A proline just past the end of a helix sits at the centre of this site on a stress-response A/B barrel domain-containing protein from Alphaproteobacteria. The binder is a nanobody, with binding loops CDR1, CDR2 and CDR3. Every structure and binding effect described here is predicted, and none is measured.

Target: MTVQHIVMLEFNDGVDEDTRMTSLRAVEGLKDKIDGIERIESGKDFSGRAGEFTHAVIVTMRDREVLSAYGPHPAHKEVQGLLGPVVKTLWVIDFEPS

Starting nanobody: QVQLQESGGGLVQPGGSLRLSCAASGYEMKDYIMNWVRQAPGEGREWVSGISQTGEYTYYADSVKGRFTIARDNVKNTLYLLMDSLKSDDTAVYYCARKEMDDDGFRIPDYWGQGTQVTVSS

In silico complex, binder last:
């Protein structure tokens, strides 16, 4: 059963666009570094309905075992160090499609 | 108990420099992302700079880029902000903040210092 790992995030005010994009590209690069990731997509909200959140990331994983390996994975930890200083708020939902 | 104590603020003329320090106690700073945030009178809090756990990644708000430098000394459990080319718009109380970090979630920093006043005036 695939797992959908959904992240909504808000960058700190004053983070320039180049830094925002570089950070999101690093997240997308995890597909090539962590076995079992099927797809990563990210994008900027255009709806105006996301409250304070500005961006979303969707990670499709093969199963829950991939999700368990994802969190502590060294590549993911490096991306957290790169992204974390510029993110104000981030929420996560994990689910298996019903 | 976690405590953060800022120091090094003061009165300075435009174009001047200051070095802020933030001494952390009650936890190992090396395990956390740290931020500098400032608040001018009548304004909300403004993120100024952030630094990764090891110091490998540093970031700055557009308003201070090229003028401010964030650094950390994990052995001394101390965070720094080197402030050059100060302008009147930099007048604010400056806070260091620890960012709570779990696997995939960040929250608004859960610990703040008392702040140190920086005043830039002619």
């Amino acid at each position: 059963m695939t797992v959908q790992h959904i992240v909504m995030l808000e960058f700190n005010d004053g983070v320039d666009e180049d830094t925002r994009m570089t950070s999101l590209r690093a997240v997308e690069g995890l597909k090539d570094k962590i076995d079992g990731i099927e797809r990563i997509e990210s994008g900027k909200d255009f709806s105006g309905r996301a409250g304070e959140f500005t961006h979303a990331v969707i990670v499709t994983m093969r199963d829950r075992e991939v999700l368990s390996a994802y969190g502590p994975h060294p590549a993911h930890k490096e991306v957290q160090g790169l992204l974390g200083p510029v993110v104000k708020t981030l929420w996560v939902i994990d689910f298996e499609p019903s | 108990q976690v405590q953060l104590q800022e120091s090094g603020g003061g009165l300075v003329q435009p174009g001047g420099s200051l070095r802020l320090s933030c001494a952390a106690s009650g936890y190992e700073m090396k395990d956390y992302i740290m931020n500098w945030v400032r608040q001018a009178p009548g304004e909300g809090r403004e993120w100024v700079s952030g630094i990764s756990q090891t110091g490998e990644y540093t970031y700055y708000a557009d308003s201070v880029k090229g003028r401010f430098t964030i650094a950390r000394d994990n052995v001394k459990n101390t965070l720094y902000l080197l402030m050059d080319s100060l302008k009147s718009d930099d007048t604010a109380v400056y806070y260091c903040a620890r960012k709570e970090m779990d696997d995939d979630g960040f929250r608004i920093p859960d610990y703040w210092g008392q702040g140190t006043q920086v005043t830039v005036s002619s």

Numbering is sequential along each chain, with no antibody scheme. The target's proline is Pro85, between a helix bearing Glu78 and Leu82 and a strand running from Lys88 to Val92. Mutated residues always belong to the binder, and their contact partners to the target. Each mutant is built on and compared with the reference, the best design so far, initially the starting nanobody.

Problem: Binder Gly50 grazes target Pro85, and Ile108 brushes Lys88 and Thr89. What does Gly50Lys + Ile108Met do?

Solution: Computed binding goes down sharply. No reliable pose emerges, so new contacts cannot be read. Lysine may not fit where glycine approaches the proline, but the methionine could also contribute.

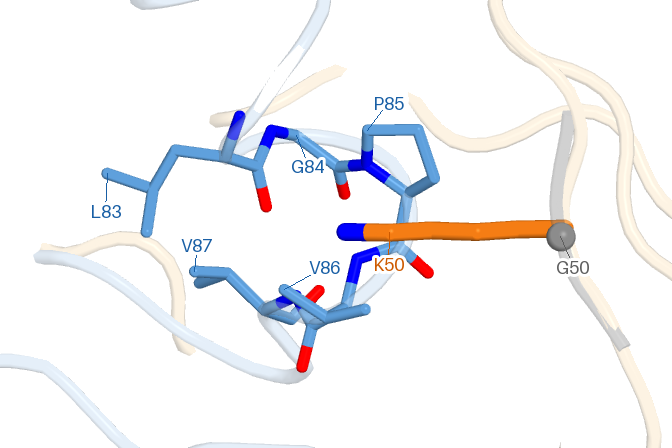
Gly50Lys laid onto the reference pose near target Leu83 to Val87, with the old side chain gray, the new one orange and target residues blue. Each close-up shows one of several predicted models, with close polar atoms joined by dashes; a bond that most other predictions lack is treated as absent in the text.

Problem: In CDR3, Met101 rests on Gln80, the backbone of Asp103 hydrogen-bonds to that same residue, and Pro109 has no lasting partner. How does Met101Ile + Asp103Glu + Pro109Leu fare?

Solution: The modelled interaction is about unchanged. Ile101 only skims Gln80, while Glu103 lies against Gly71, so small losses and gains may cancel.

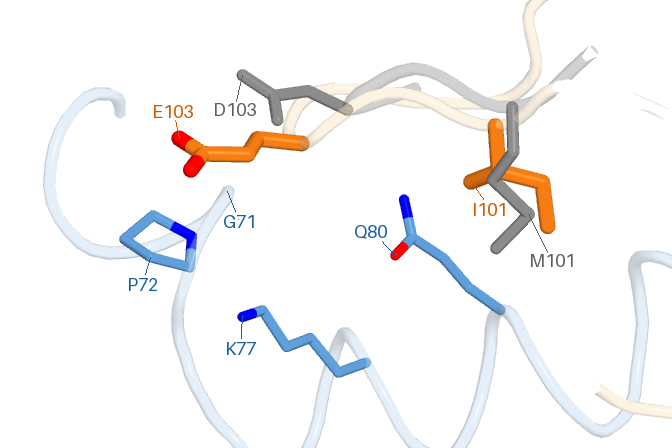
Asp103Glu and Met101Ile with target Gly71, Pro72, Lys77 and Gln80.

Problem: Tyr57 in CDR2 hydrogen-bonds to Glu78 and covers Gly81 and Leu82. Lys99 bonds to the Val87 backbone, and Asp103 through its own backbone to Gln80. What follows from Tyr57Asn + Lys99Glu + Asp103Trp?

Solution: The modelled interaction gets much weaker, and the binder cannot be placed with confidence. Losing a ring, reversing a charge beside the target backbone and adding bulk are all plausible causes.

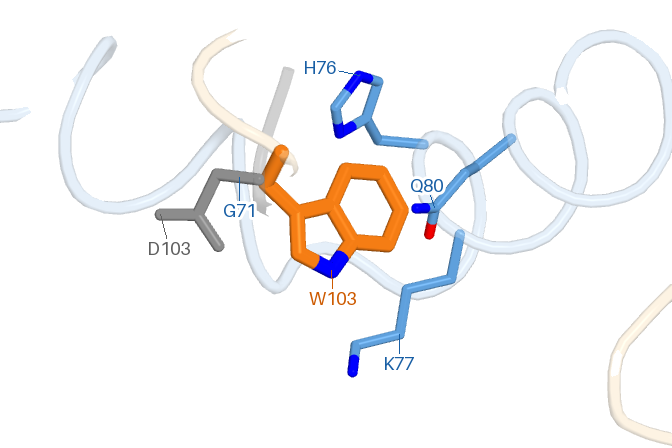
Asp103Trp with target Gly71, His76, Lys77 and Gln80.

Problem: Besides Asp103 at Gln80, CDR3 sets Asp104 against His5 and Phe106 against Gly84, Val87 and Leu90. What about Asp103Asn + Asp104Lys + Phe106Met?

Solution: Computed binding holds roughly level. None of the new residues keeps a steady contact, but binder Arg107 now leans on target Trp91, which may compensate.

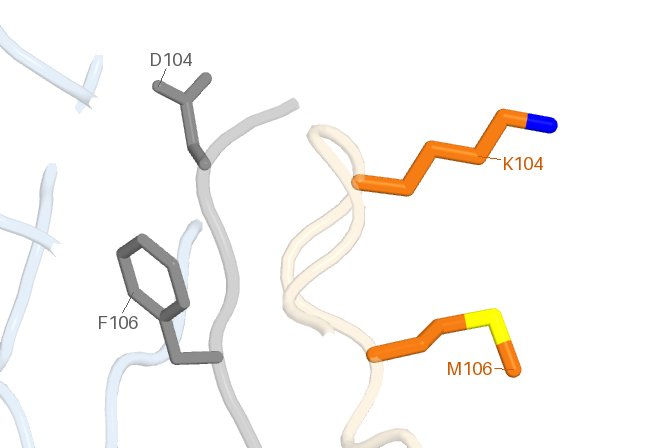
Phe106Met and Asp104Lys, with the old binder laid onto the new pose and no target residue near enough to draw.

Problem: Gly50 lies at the edge of Pro85, and Met101 against Gln80. Where does Gly50Ser + Met101Thr lead?

Solution: Computed binding goes down a long way. Ser50 touches Pro85 and hydrogen-bonds to its backbone, binder Lys99 bonds to the Gly84 backbone, and binder Asp103 forms a salt bridge with Lys77. However, Thr101 leaves the target and binder Trp47 loses Val86. Even a small side chain at position 50 may shift the fit, though neither mutation is tested alone.

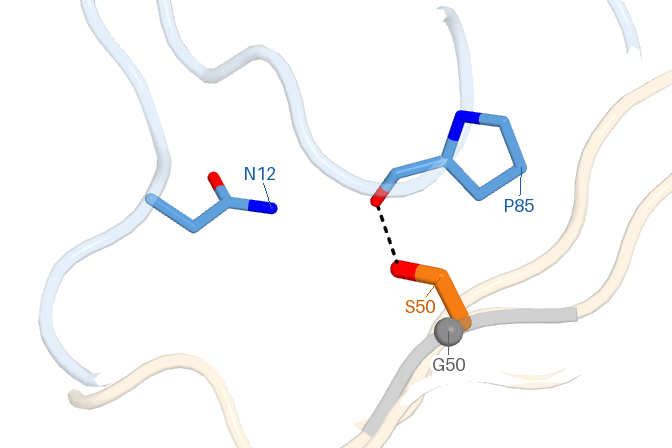
Gly50Ser with target Asn12 and Pro85.

Problem: Binder Glu56 sits near target Glu78, Met101 meets Gln80, and Asp110 has no regular partner. What comes of Glu56Lys + Met101Ile + Asp110Tyr?

Solution: The modelled interaction gets stronger, and this mutant becomes the reference. Lys56 forms a salt bridge with Glu78, Ile101 skims Gln80, and Tyr110 brushes Asn12 and Val87. Target Gly84 gains a backbone hydrogen bond from Lys99 and loses contact with Phe106. Turning repulsion into attraction is a likely reason, but the mutations share the credit.

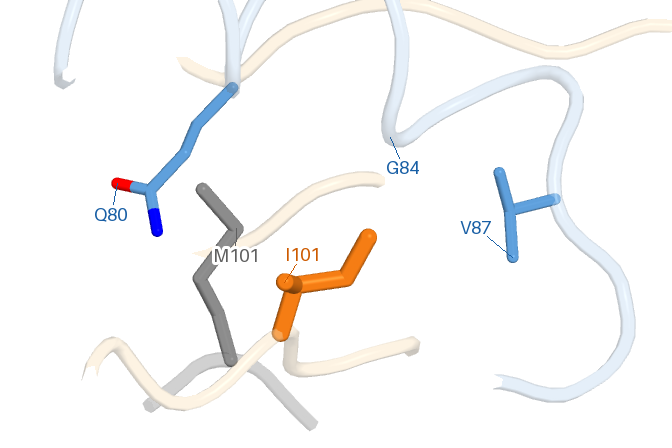
Met101Ile with target Gln80, Gly84 and Val87.

Problem: Tyr57 lies across Glu78, Gly81 and Leu82, while Asp103 now only grazes Gly71, His76 and Gln80. What is the effect of Tyr57Gln + Asp103His?

Solution: Computed binding goes down steeply. Gln57 keeps only Leu82, His103 meets Leu90, and the binder's Lys56 salt bridge disappears. The flat tyrosine ring may help hold CDR2 along the helix.

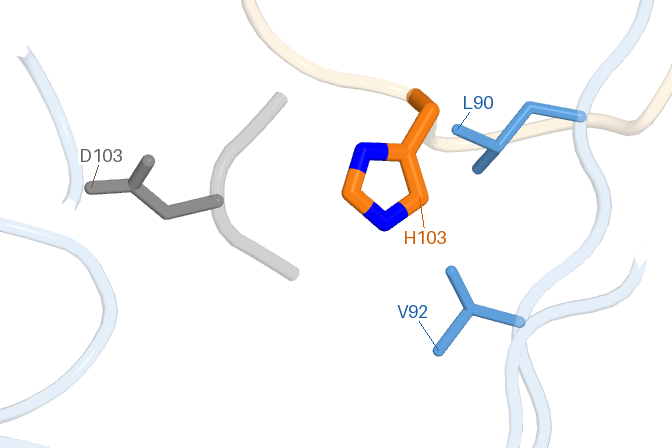
Asp103His near target Leu90 and Val92, with the old binder laid onto the new pose.

Problem: Asp102 has no stable contact, Asp103 lightly touches Gly71, His76 and Gln80, and Phe106 just reaches Leu90. How does Asp102Ser + Asp103Gln + Phe106Gly compare?

Solution: The modelled interaction gets weaker. Ser102 and Gln103 find no lasting partners, and Gly106 still skims Leu90. Such small contact changes do not explain the loss.

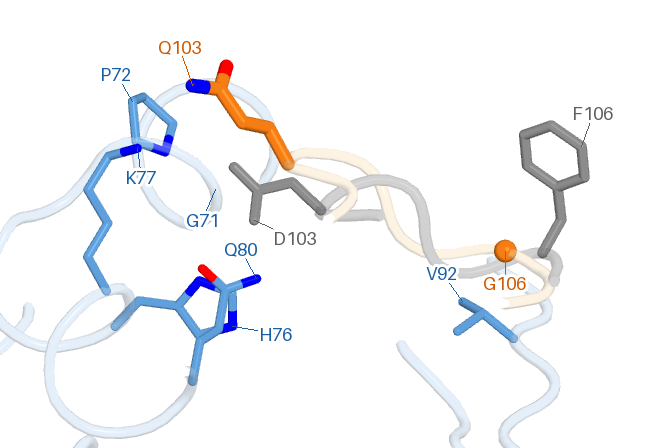
Asp103Gln and Phe106Gly with target Gly71, His76, Lys77, Gln80 and Val92.

Problem: Pro109, late in CDR3, makes no consistent contact with the target. What does Pro109Leu do alone?

Solution: Computed binding goes up greatly, giving a new reference. Leu109 has no steady partner either, but its neighbour Ile108 now presses on Val87, and Tyr110 hydrogen-bonds to the Lys88 backbone. Proline restricts the backbone, so replacing it probably lets these neighbours settle. The same mutation appeared earlier in a neutral mutant, suggesting that context matters.

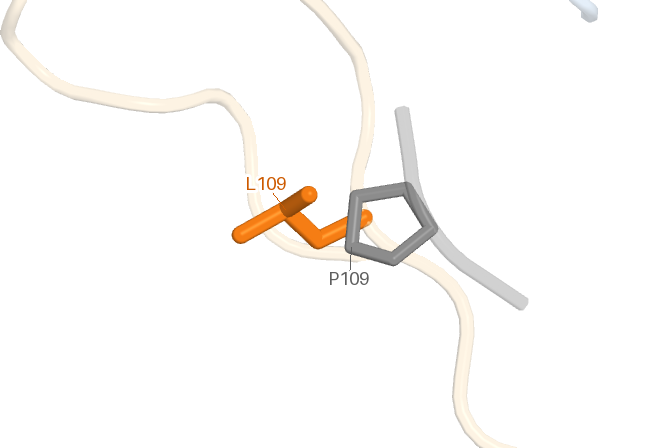
Pro109Leu, with no target residue near enough to draw.

Problem: In this reference, Asp103 forms a salt bridge with Lys77. What happens with Asp103Glu?

Solution: Computed binding hardly moves. Glu103 keeps the bridge, presumably because the flexible lysine accommodates either length of acid. Aspartate stays.

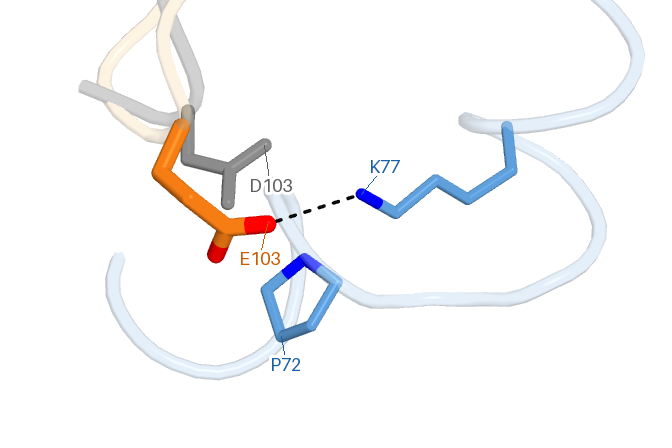
Asp103Glu with target Pro72 and Lys77.

Problem: Gly50 grazes Pro85, and Gly105 grazes Leu90 and Val92. What does Gly50Met + Gly105Tyr bring?

Solution: The modelled interaction gets far weaker, with no dependable pose. Either bulky residue could be responsible, although the earlier losses with lysine and serine point to crowding at position 50.

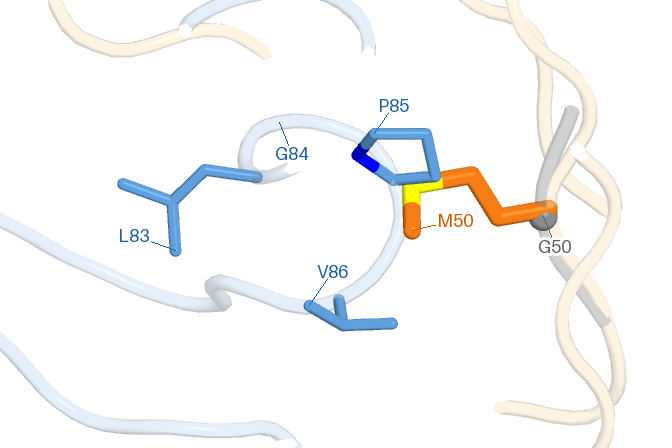
Gly50Met laid onto the reference pose near target Leu83 to Val86.

Problem: Ser52 in CDR2 rests on Gly81, and Phe106 skims Leu90, Trp91 and Val92. How does Ser52Asp + Phe106Gly turn out?

Solution: There is little change in computed binding, and the reference stands. Both positions keep their contacts, and binder Asp103 gains a hydrogen bond to Gln80. The phenyl ring seems to contribute little here.

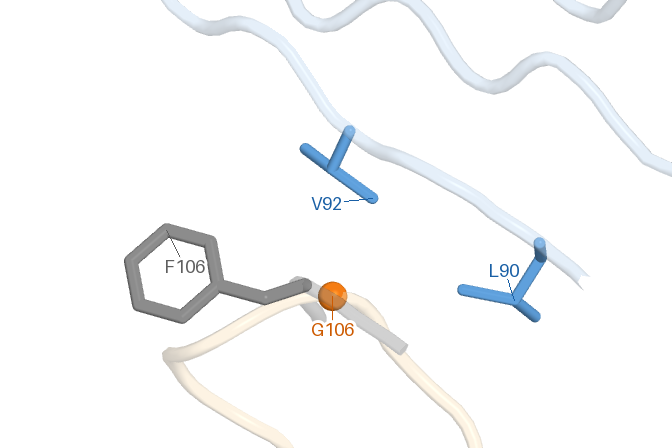
Phe106Gly with target Leu90 and Val92.

Problem: Ile51 brushes Pro85, and Ile101 brushes Gln80 and Gly84. Tyr59 nestles among Thr19, Leu82, Pro85 and Val86, hydrogen-bonding to the Leu82 backbone. What of Ile51Val + Tyr59Glu + Ile101Leu?

Solution: Computed binding goes down heavily. Val51 still brushes Pro85 and Leu101 meets Leu90, but Glu59 retains only Thr19 and Val86. Replacing a ring with a charge on this largely nonpolar patch is the likeliest cause, though it is not isolated.

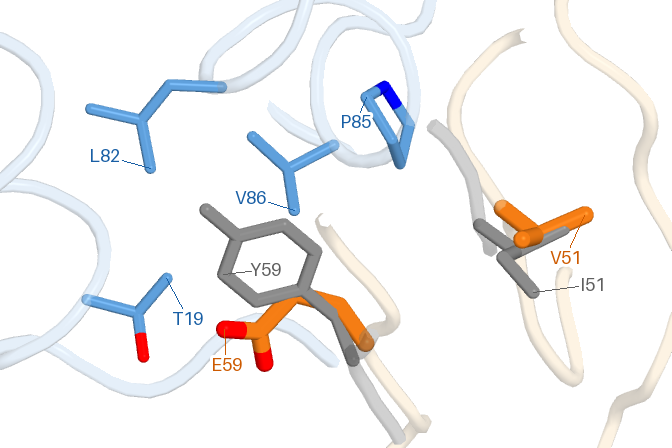
Tyr59Glu and Ile51Val with target Thr19, Leu82, Pro85 and Val86.

Problem: Tyr57 spans Glu78, Gly81 and Leu82, while Ile108 lies against Val87, Thr89 and Leu90. What results from Tyr57His + Ile108Asn?

Solution: A much weaker modelled interaction results. His57 keeps only Leu82, Asn108 keeps only Thr89, and binder Trp47 loses its hydrogen bond to the Pro85 backbone. Histidine may be too short to reach Glu78, and asparagine too polar for valine and leucine.

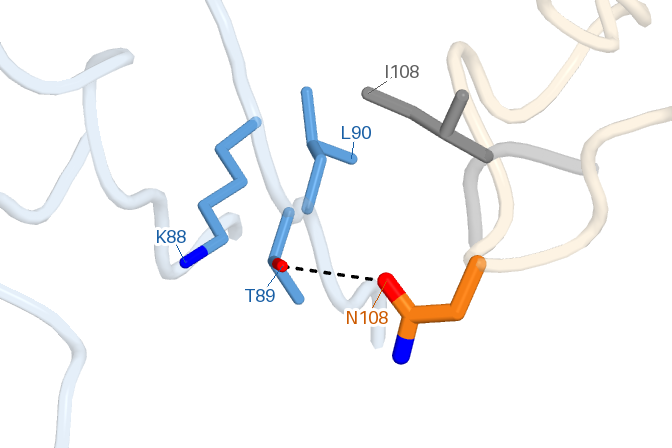
Ile108Asn near target Lys88, Thr89 and Leu90, with the old binder laid onto the new pose.

Problem: Gly105 makes only glancing contact with Leu90 and Val92. What does Gly105Tyr do by itself?

Solution: The modelled interaction stays about the same, and the mutation is not kept. Tyr105 touches Gly71, His76 and Val92 and hydrogen-bonds to His76, so added contacts need not pay. Since this tyrosine is tolerated, Gly50Met probably caused the loss when they were paired.

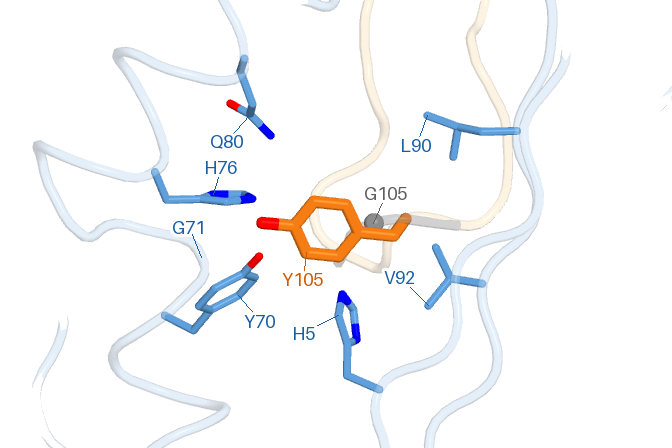
Gly105Tyr with target residues including Gly71, His76, Leu90 and Val92.

Problem: Gly105 and Phe106 both skim Leu90 and Val92, and Phe106 also brushes Trp91. How does Gly105Leu + Phe106Gly fare?

Solution: Computed binding goes up, and this mutant becomes the reference. Leu105 has no persistent contact and Gly106 still skims the strand, but binder Asp103 hydrogen-bonds to Gln80 and binder Arg107 settles on Trp91. Moving the glycine along may let the loop bend more favorably. Phe106Gly has also appeared in neutral and losing mutants, so the credit belongs to the pair.

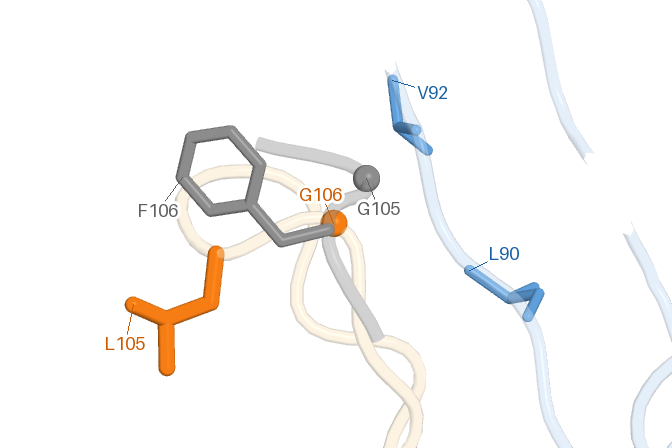
Phe106Gly and Gly105Leu with target Leu90 and Val92.

Problem: In CDR1, Ile33 rests on Gly84 and Pro85, and Asn35 grazes Asn12 and Pro85. Lys56 pairs with Glu78. What does Ile33Leu + Asn35His + Lys56Phe do?

Solution: The modelled interaction gets a great deal weaker. Leu33 keeps its partners, but His35 and Phe56 hold none, and binder Trp47 gains Gly14 while losing its bond to the Pro85 backbone. The missing salt bridge and a disturbed fit around the proline may both matter.

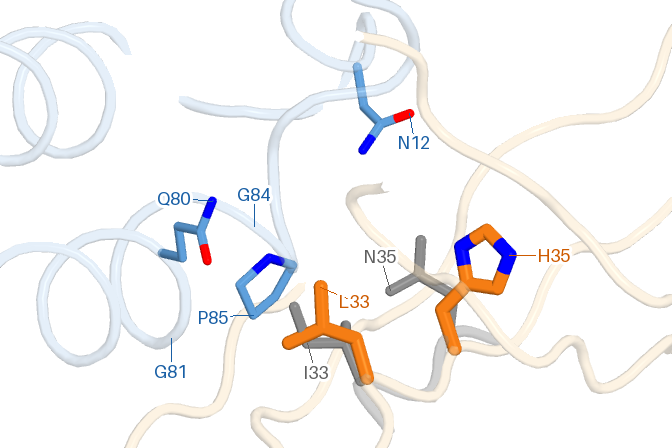
Ile33Leu and Asn35His with target Asn12, Gln80, Gly81, Gly84 and Pro85.

Problem: Tyr57 hydrogen-bonds to Glu78 and Tyr59 to the Leu82 backbone, their rings covering the helix end and adjoining loop. Where does Tyr57Gln + Tyr59Trp lead?

Solution: Computed binding goes down sharply. Gln57 scarcely reaches Leu82, while Trp59 keeps Leu82, Pro85 and Val86 but loses Thr19 and the hydrogen bond. Binder Lys99 gains contacts with Gly84 and Pro85, yet Ser52 leaves Gly81 and Lys56 leaves Glu78. That bridge breaks in both Tyr57Gln mutants, suggesting that the tyrosine positions its neighbour.

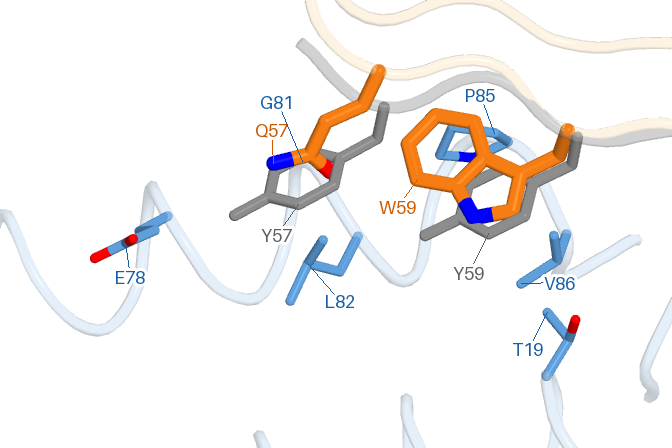
Tyr59Trp and Tyr57Gln with target Thr19, Glu78, Gly81, Leu82, Pro85 and Val86.

The best design overall carries Glu56Lys + Met101Ile + Gly105Leu + Phe106Gly + Pro109Leu + Asp110Tyr. Its modelled interaction is far stronger than the starting nanobody's, and its interface is predicted with confidence.

Final nanobody: QVQLQESGGGLVQPGGSLRLSCAASGYEMKDYIMNWVRQAPGEGREWVSGISQTGKYTYYADSVKGRFTIARDNVKNTLYLLMDSLKSDDTAVYYCARKEIDDDLGRILYYWGQGTQVTVSS

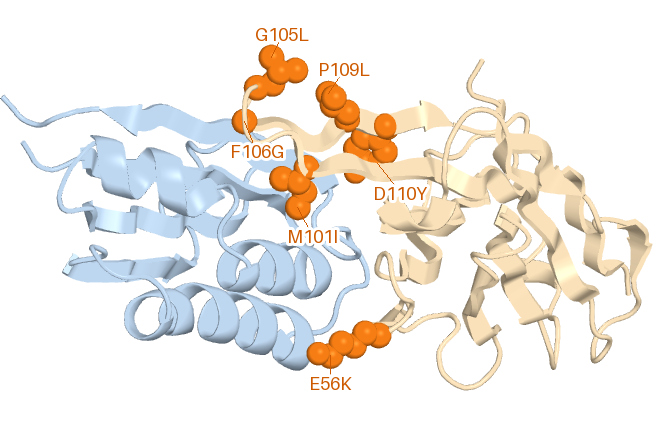
The final complex, with the target pale blue, the binder pale orange and side chains that differ from the start as orange spheres.

What, then, does this target want? Along its helix, the predictions favor binder tyrosines at 57 and 59, each offering a ring and a hydrogen bond, and a positive charge at 56 facing Glu78. Around target Pro85, they favor glycine at binder position 50, with Ile33 and Trp47 providing nonpolar cover and Lys99 bonding to nearby backbone. The framework's Asp62 and Lys65 meet target Gly14 and Asp16, though neither is varied.

Along the strand, the predictions favor a nonpolar side chain at binder position 108 and a CDR3 that brings Arg107 to Trp91 and Tyr110 to Lys88, apparently helped by Leu109 and by Leu105 with Gly106. Either acid at 103 suits target Lys77. They argue against adding a side chain at 50, replacing either CDR2 tyrosine, giving up the positive charge at 56 or making 108 polar, although each of these warnings rests on combined mutations.